# Designing a nanobody against a DUF559 domain-containing protein

The target is a DUF559 domain-containing protein from Enterovirga sp. DB1703.

Target sequence: MTRHEVKVWNWIREVLVPLGFHFRRQVPIGRYVVDFACLKQRLIVELDGEQHGRDPAIEAADRERDRLLSREGYQVLRFTNQDVDRRKIVVLDTILAALRGEWSARNPASPDVRSPYNRAN

Starting nanobody, numbered sequentially along the chain: QVQLQESGGGLVQAGGSLRLSCAGSGRTFSKYFIAWFRQAPGKEREFVSSISGIIGIMVYRDSVKGRFTIARDNAANAVYLQMNSLKPEDTAVYYCAALTNLPGFDYWGQGTQVTVSS

Predicted complex (target, then binder):
């Protein structure tokens, strides 16, 4: 696991697991392996590397991956390494809101819902 | 630097109520993820309740849900834990803790004793 994956895993164990949300690491879902998943809540958490957003082929593969995972009923939250280093509270708030059904950016039954945490904060 | 001070503990009869306070220092206290933990003698420290920083997502340990209420007062730079219908098994030292955006560091208060007599 990368350094940032270790940080997020520690936050999951310290906060989310005691609350009854069971996460797994490096979870095979279909033909993909995702960084973290809460299978009961059908939530995937992915950490994007620095190359993300620089390569159109990587972005196209990510859109295809997200489309396939959404067909399996999964919601995907993506965070950058900078988010992990600088915005720990925003990361945890977003994950908790998604786990409790209080936030949904990519539910197919909902139009393009933006994250409430995109504000400067 | 964040400093946390718990207050409001004491001795109370079963069925009674107490309100714990976690007073924080610093301008960004309103953004912190604040959690209450408790530790009874000879037991491991356990999570009680939390309130997240920005949205204010509230979470409770199952055994306290419906009896305890967590709330944030940004004007007072404090987080409160209202504890109702207290039981002897709630007897513990209660700690507040803050998760901040700073890497690798959690802040903890010194704890406040809550004792519930039968």

All structures and binding outcomes here are computed predictions, untested by experiment.

## Round 1

The nanobody receives tryptophan in place of Phe33, asparagine in place of Gly53, and tyrosine in place of both Ile54 and Val59. Predicted affinity is far lower than at the start, with no reliable docking. Phe33 in CDR1 had rested against the target's Val15, Leu92 and Leu96. Every replacement is larger, so crowding is plausible.

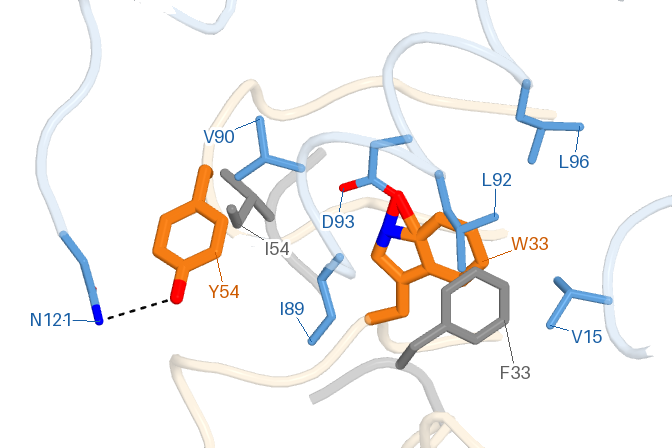
Tyrosine at 54 and tryptophan at 33 (orange, old side chains gray) with target residues (blue) including Val15, Ile89, Leu92 and Asp93. These views use one predicted model apiece and draw its polar contacts as dashes; the description keeps to bonds found in a majority of the models.

## Round 2

Proline in place of Gly53 and valine in place of Ile57, both in CDR2, are superior by the score and give the current lead. The pose shifts. Position 53 trades a backbone hydrogen bond to the target's Asp93 for packing on Ile89, while Val57 adds the target's Arg100 to its contacts with Leu96 and Ala97. Better packing may outweigh the lost hydrogen bonds, which include those from the binder's Asn101.

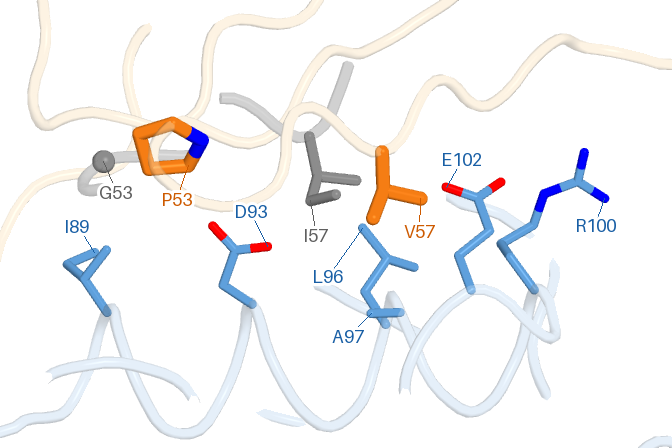
Valine at 57 and proline at 53 with target Ile89, Asp93, Leu96, Ala97 and Arg100.

## Round 3

With glycine in place of Pro53, alanine in place of Ile55, tryptophan in place of Asn101 and arginine in place of Gly104, predicted affinity is much lower. No dependable pose emerges. Trimming CDR2 removes side chains that met the target's Ile89, Ala97 and Val113, though the added CDR3 bulk could equally be responsible.

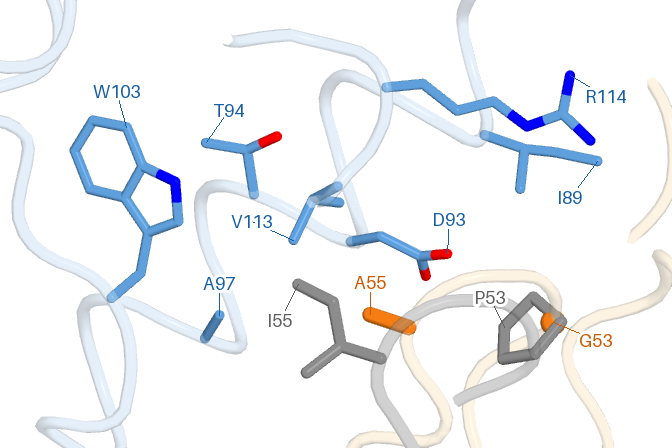
Alanine at 55 and glycine at 53 with target Ile89, Asp93, Ala97 and Val113.

## Round 4

This round puts leucine in place of Phe33, proline in place of Val57, and phenylalanine in place of Leu99 and Asn101. The variant is far inferior by the score and cannot be placed convincingly. Several hydrophobic contacts are disturbed together, including Leu99's with the target's Val15 and Ile89, so no single cause stands out.

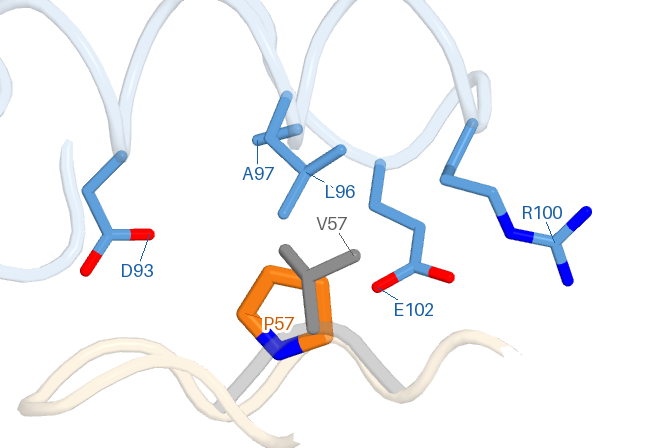
Proline at 57, overlaid on the earlier pose, with target Leu96, Ala97 and Arg100.

## Round 5

Asparagine goes in place of Lys31 and tryptophan in place of Ile54, and predicted affinity is lower. Trp54 keeps the backbone bond to the target's Asp93 and reaches Pro111 and Tyr117, but gives up Val90. The binder's Phe105 also leaves the target's Leu19, and these losses may outweigh the new reach.

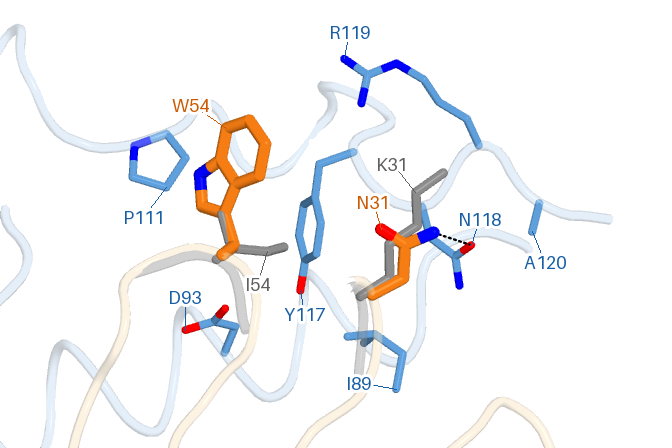
Tryptophan at 54 and asparagine at 31 with target Ile89, Asp93, Pro111 and Tyr117.

## Round 6

Tryptophan in place of Ile54, now with serine in place of Leu99, is far inferior by the score. The docking is unresolved. Since Trp54 docked in round 5, suspicion falls on losing Leu99's packing against the target's Val15 and Ile89, at least in this combination.

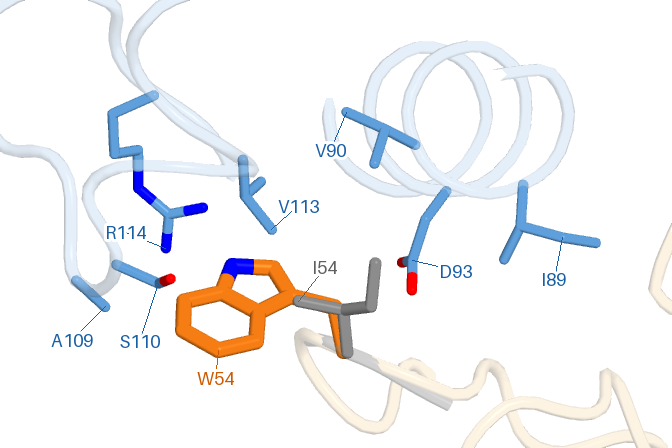
Tryptophan at 54, overlaid on the earlier pose, with target Ile89, Val90 and Asp93.

## Round 7

Tryptophan in place of Ile54 comes with leucine in place of Ile55, aspartate in place of Asn101 and tryptophan in place of Phe105. Predicted affinity is higher, and this becomes the current lead. Trp54 now spans the target's Val90, Asp93, Pro111 and Tyr117, while Leu55 meets the target's Trp103. In CDR3, Trp105 covers the target's Val15 as well as Leu19, and Asp101 stays marginal. Broader nonpolar burial probably helps, though the credit cannot be divided.

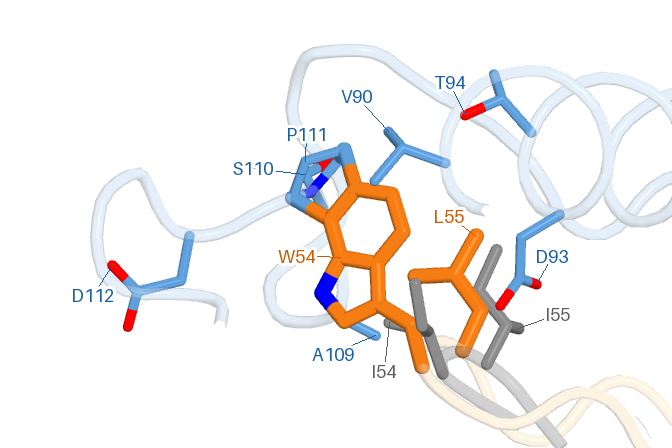
Tryptophan at 54 and leucine at 55 with target Val90, Asp93 and Pro111.

## Round 8

Arginine in place of Ser52 and asparagine in place of Val57 leave predicted affinity far lower, without a credible pose. Ser52 had hydrogen-bonded to the target's Asp93, and arginine may be too long for that spot despite its complementary charge. Asparagine also seems ill suited to facing the target's Leu96 and Ala97.

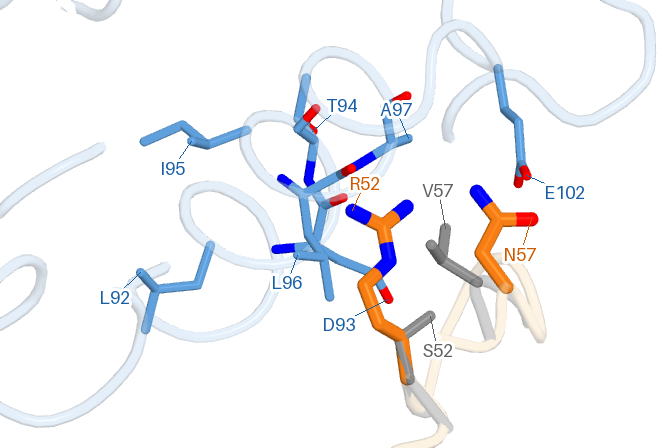
Asparagine at 57 and arginine at 52, overlaid on the earlier pose, with target Asp93, Leu96 and Ala97.

## Round 9

The design with tyrosine in place of Phe33 and proline in place of Gly104 is inferior by the score. Tyr33 hydrogen-bonds to the target's Asp93 but stops packing on Leu96. Proline, lacking an amide hydrogen, loses Gly104's backbone bond to the target's Glu14. The new polar contacts apparently do not compensate.

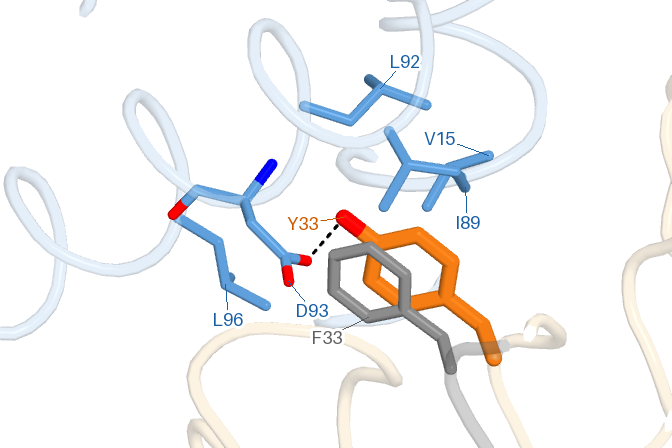
Tyrosine at 33 with target Val15, Ile89, Leu92, Asp93 and Leu96.

## Round 10

Phenylalanine in place of Tyr32 and tryptophan in place of Asp101 make predicted affinity much lower. Position 32 has no persistent contact either way, and position 101 only grazes the target's Lys88 before and after. The contacts do not explain the drop.

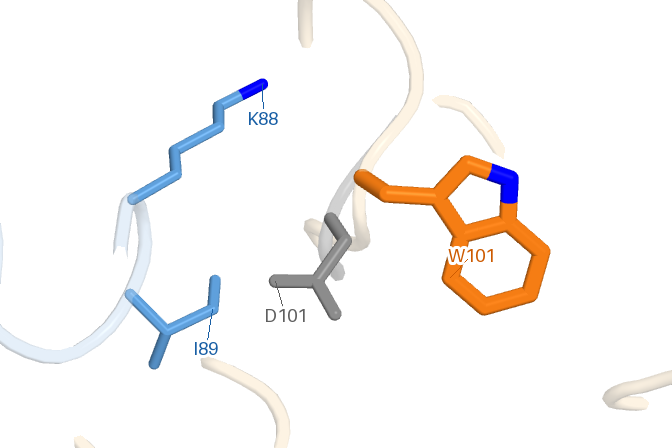
Tryptophan at 101 with target Lys88 and Ile89.

## Round 11

With threonine in place of Lys31 and tyrosine in place of Trp105, the nanobody is far inferior by the score. Thr31 loses the packing on the target's Tyr117, and Tyr105 no longer holds Val15 or Leu19. The binder's Trp54 also leaves Tyr117, suggesting that both ends of the interface loosen.

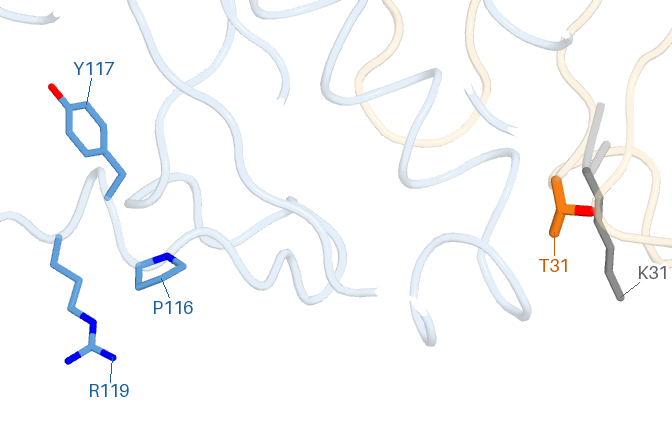
Threonine at 31 with target Pro116, Tyr117 and Arg119.

## Round 12

The mutations are asparagine in place of Lys31, isoleucine in place of Trp54, threonine in place of Met58 and phenylalanine in place of Trp105. Predicted affinity is lower. Thr58 gains a backbone bond to the target's Arg100, but the smaller side chains at 31, 54 and 105 give up its Tyr117, Pro111 and Leu19, probably the greater loss.

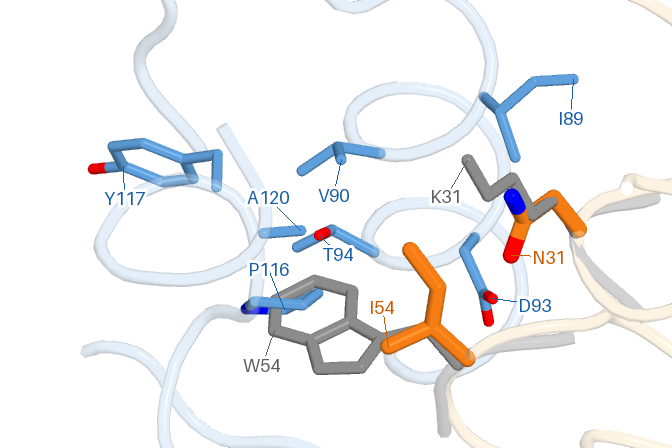
Isoleucine at 54 and asparagine at 31 with target Ile89, Val90, Asp93 and Tyr117.

## Round 13

Proline in place of Val59 and threonine in place of Gly104 prove far inferior by the score, and no trustworthy pose is found. Val59 had nestled against the target's Phe21, Leu96 and Arg100. Proline could distort that strand, or threonine could hinder the backbone's approach to the target's Glu14.

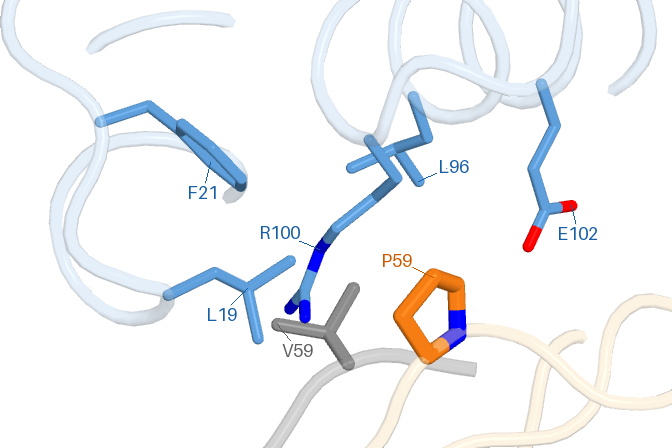
Proline at 59 with target Leu19, Phe21, Leu96 and Arg100.

## Round 14

For tyrosine in place of Phe33 with tryptophan in place of Leu102, predicted affinity is far lower. Tyr33 keeps its packing and bonds to the target's Asp93, while Trp102 retains the backbone bond to Lys88. The binder's Leu99 slips off the target's Ile89, as in round 9, but that hardly explains so large a fall.

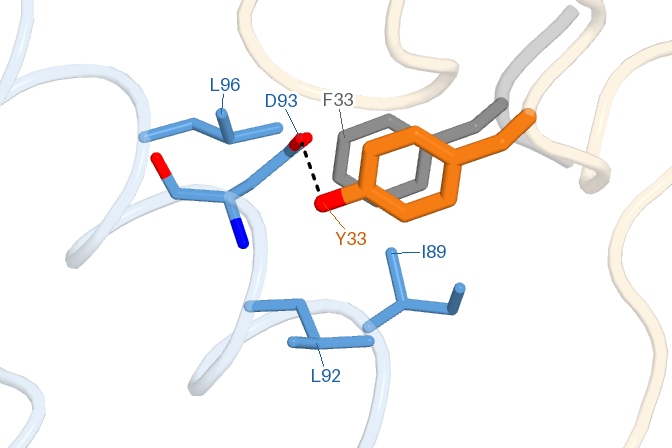
Tyrosine at 33 with target Ile89, Leu92, Asp93 and Leu96.

## Round 15

Here aspartate stands in place of Ser30, arginine in place of Lys31 and Phe33, and serine in place of Pro53. The result is far inferior by the score, with docking uncertain. Burying arginine against the target's Leu92 and Leu96 would likely be costly, although nothing isolates that mutation.

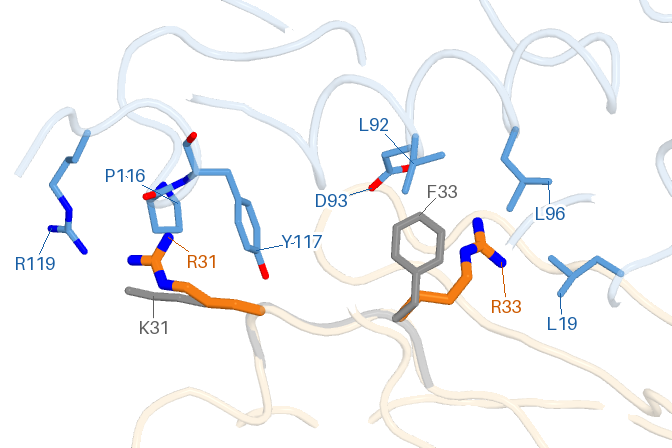
Arginines at 33 and 31, overlaid on the earlier pose, with target Leu92, Asp93, Leu96 and Tyr117.

## Round 16

Lysine in place of Ser30, isoleucine in place of Phe33, methionine in place of Trp54 and valine in place of Leu55 yield lower predicted affinity. Ile33 only brushes the surface the ring had covered, Met54 misses the target's Pro111, and Val55 exchanges its Trp103 for Ala97. The backbone bonds to the target's Asp93 survive, pointing to thinner packing as the cause.

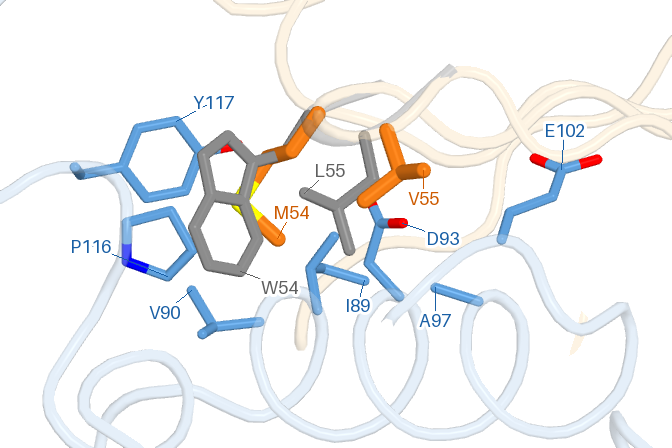
Methionine at 54 and valine at 55 with target Val90, Asp93, Ala97 and Tyr117.

## Round 17

Leucine in place of Lys31 with methionine in place of Leu99 is inferior by the score. Met99 adds the target's Leu92 to Val15 and Ile89, but Leu31 loses Tyr117 and the binder's Gly104 releases the target's Glu14. Extra packing at 99 seems insufficient to offset this.

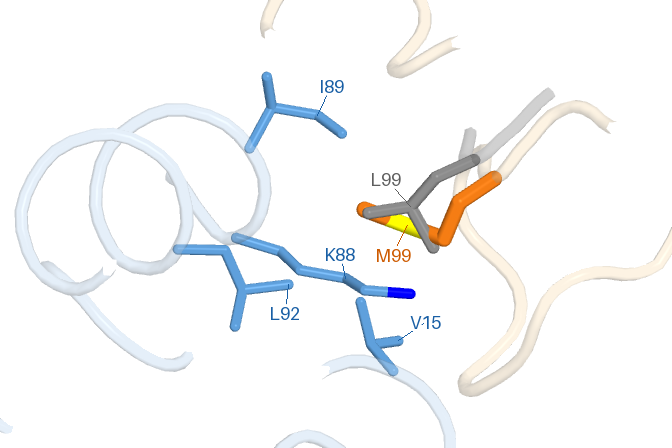
Methionine at 99 with target Val15, Ile89 and Leu92.

## Round 18

With asparagine in place of Ser52 and arginine in place of Leu99, predicted affinity is much lower and no pose is convincing. Arginine would bring charge between the target's nonpolar Val15 and Ile89, while asparagine may upset Ser52's close fit to the target's Asp93.

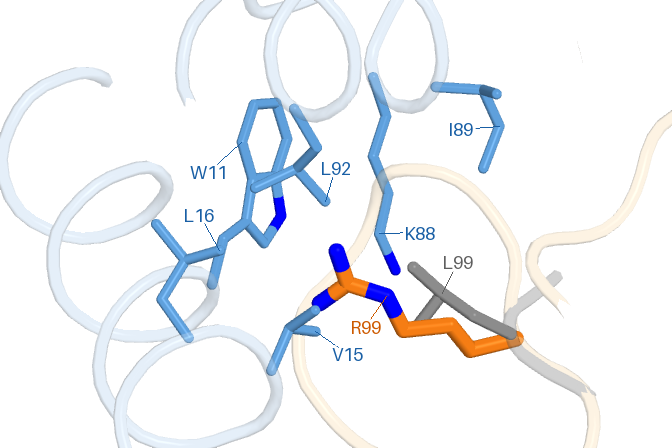
Arginine at 99, overlaid on the earlier pose, with target Val15, Ile89 and Leu92.

## Round 19

Serine in place of Leu99 and histidine in place of Thr100 are superior by the score and are carried forward. Ser99 only skims the target's Val15, but His100 takes over packing on Ile89, keeps the backbone bond to Lys88 and hydrogen-bonds to Asn121. The binder's Trp105 and framework Phe37 now reach the target's Pro18, although the bond to Glu14 goes. Such compensation may explain why serine fares differently than in round 6.

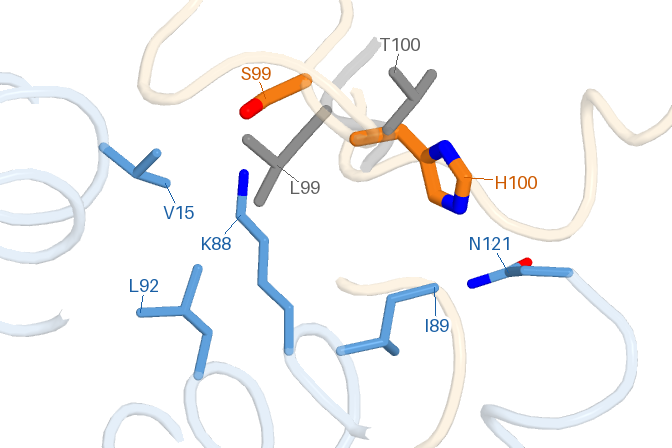
Histidine at 100 and serine at 99 with target Val15, Lys88, Ile89 and Asn121.

## What the predictions favor

The round 19 design is the best overall, with a confidently modelled interface and far higher predicted affinity than the start. It combines the mutations of rounds 2, 7 and 19.

Final sequence: QVQLQESGGGLVQAGGSLRLSCAGSGRTFSKYFIAWFRQAPGKEREFVSSISPWLGVMVYRDSVKGRFTIARDNAANAVYLQMNSLKPEDTAVYYCAASHDLPGWDYWGQGTQVTVSS

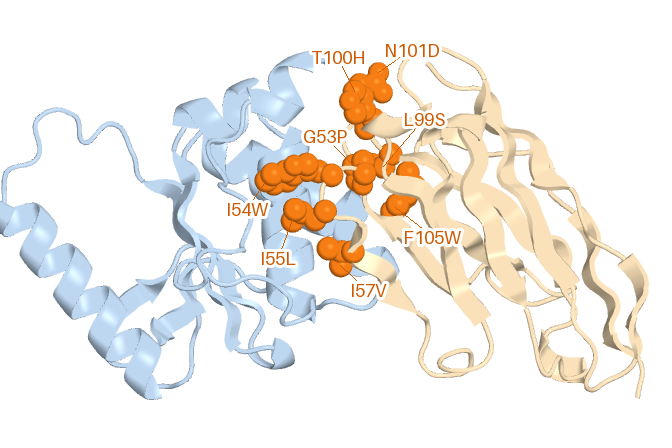
The final complex, with the target pale blue, the nanobody pale orange and side chains changed from the start as orange spheres.

The predictions favor a polar anchor amid broad hydrophobic packing. The target's Asp93 takes hydrogen bonds from a small Ser52 and the backbone at 54 and 55. Around it, the binder does best with phenylalanine at 33 against Leu92, proline at 53, tryptophan at 54 across Val90, Pro111 and Tyr117, and leucine at 55 against Trp103. Compact valines at 57 and 59 suit the target's Leu96 and Arg100.

In CDR3, the models prefer tryptophan at 105 over the target's Val15, Pro18 and Leu19, with backbone bonds from 100 and 102 to its Lys88. The target's Ile89 appears to need a packing partner, either Leu99 or His100 alongside a small Ser99.

Designs fare worse when they replace Lys31, Phe33 or Gly104, enlarge Ser52, put aromatics at 101, introduce proline at 57 or 59, or aim arginine at nonpolar patches. Every mutation was tried in combination, so these are tendencies that depend on neighboring residues.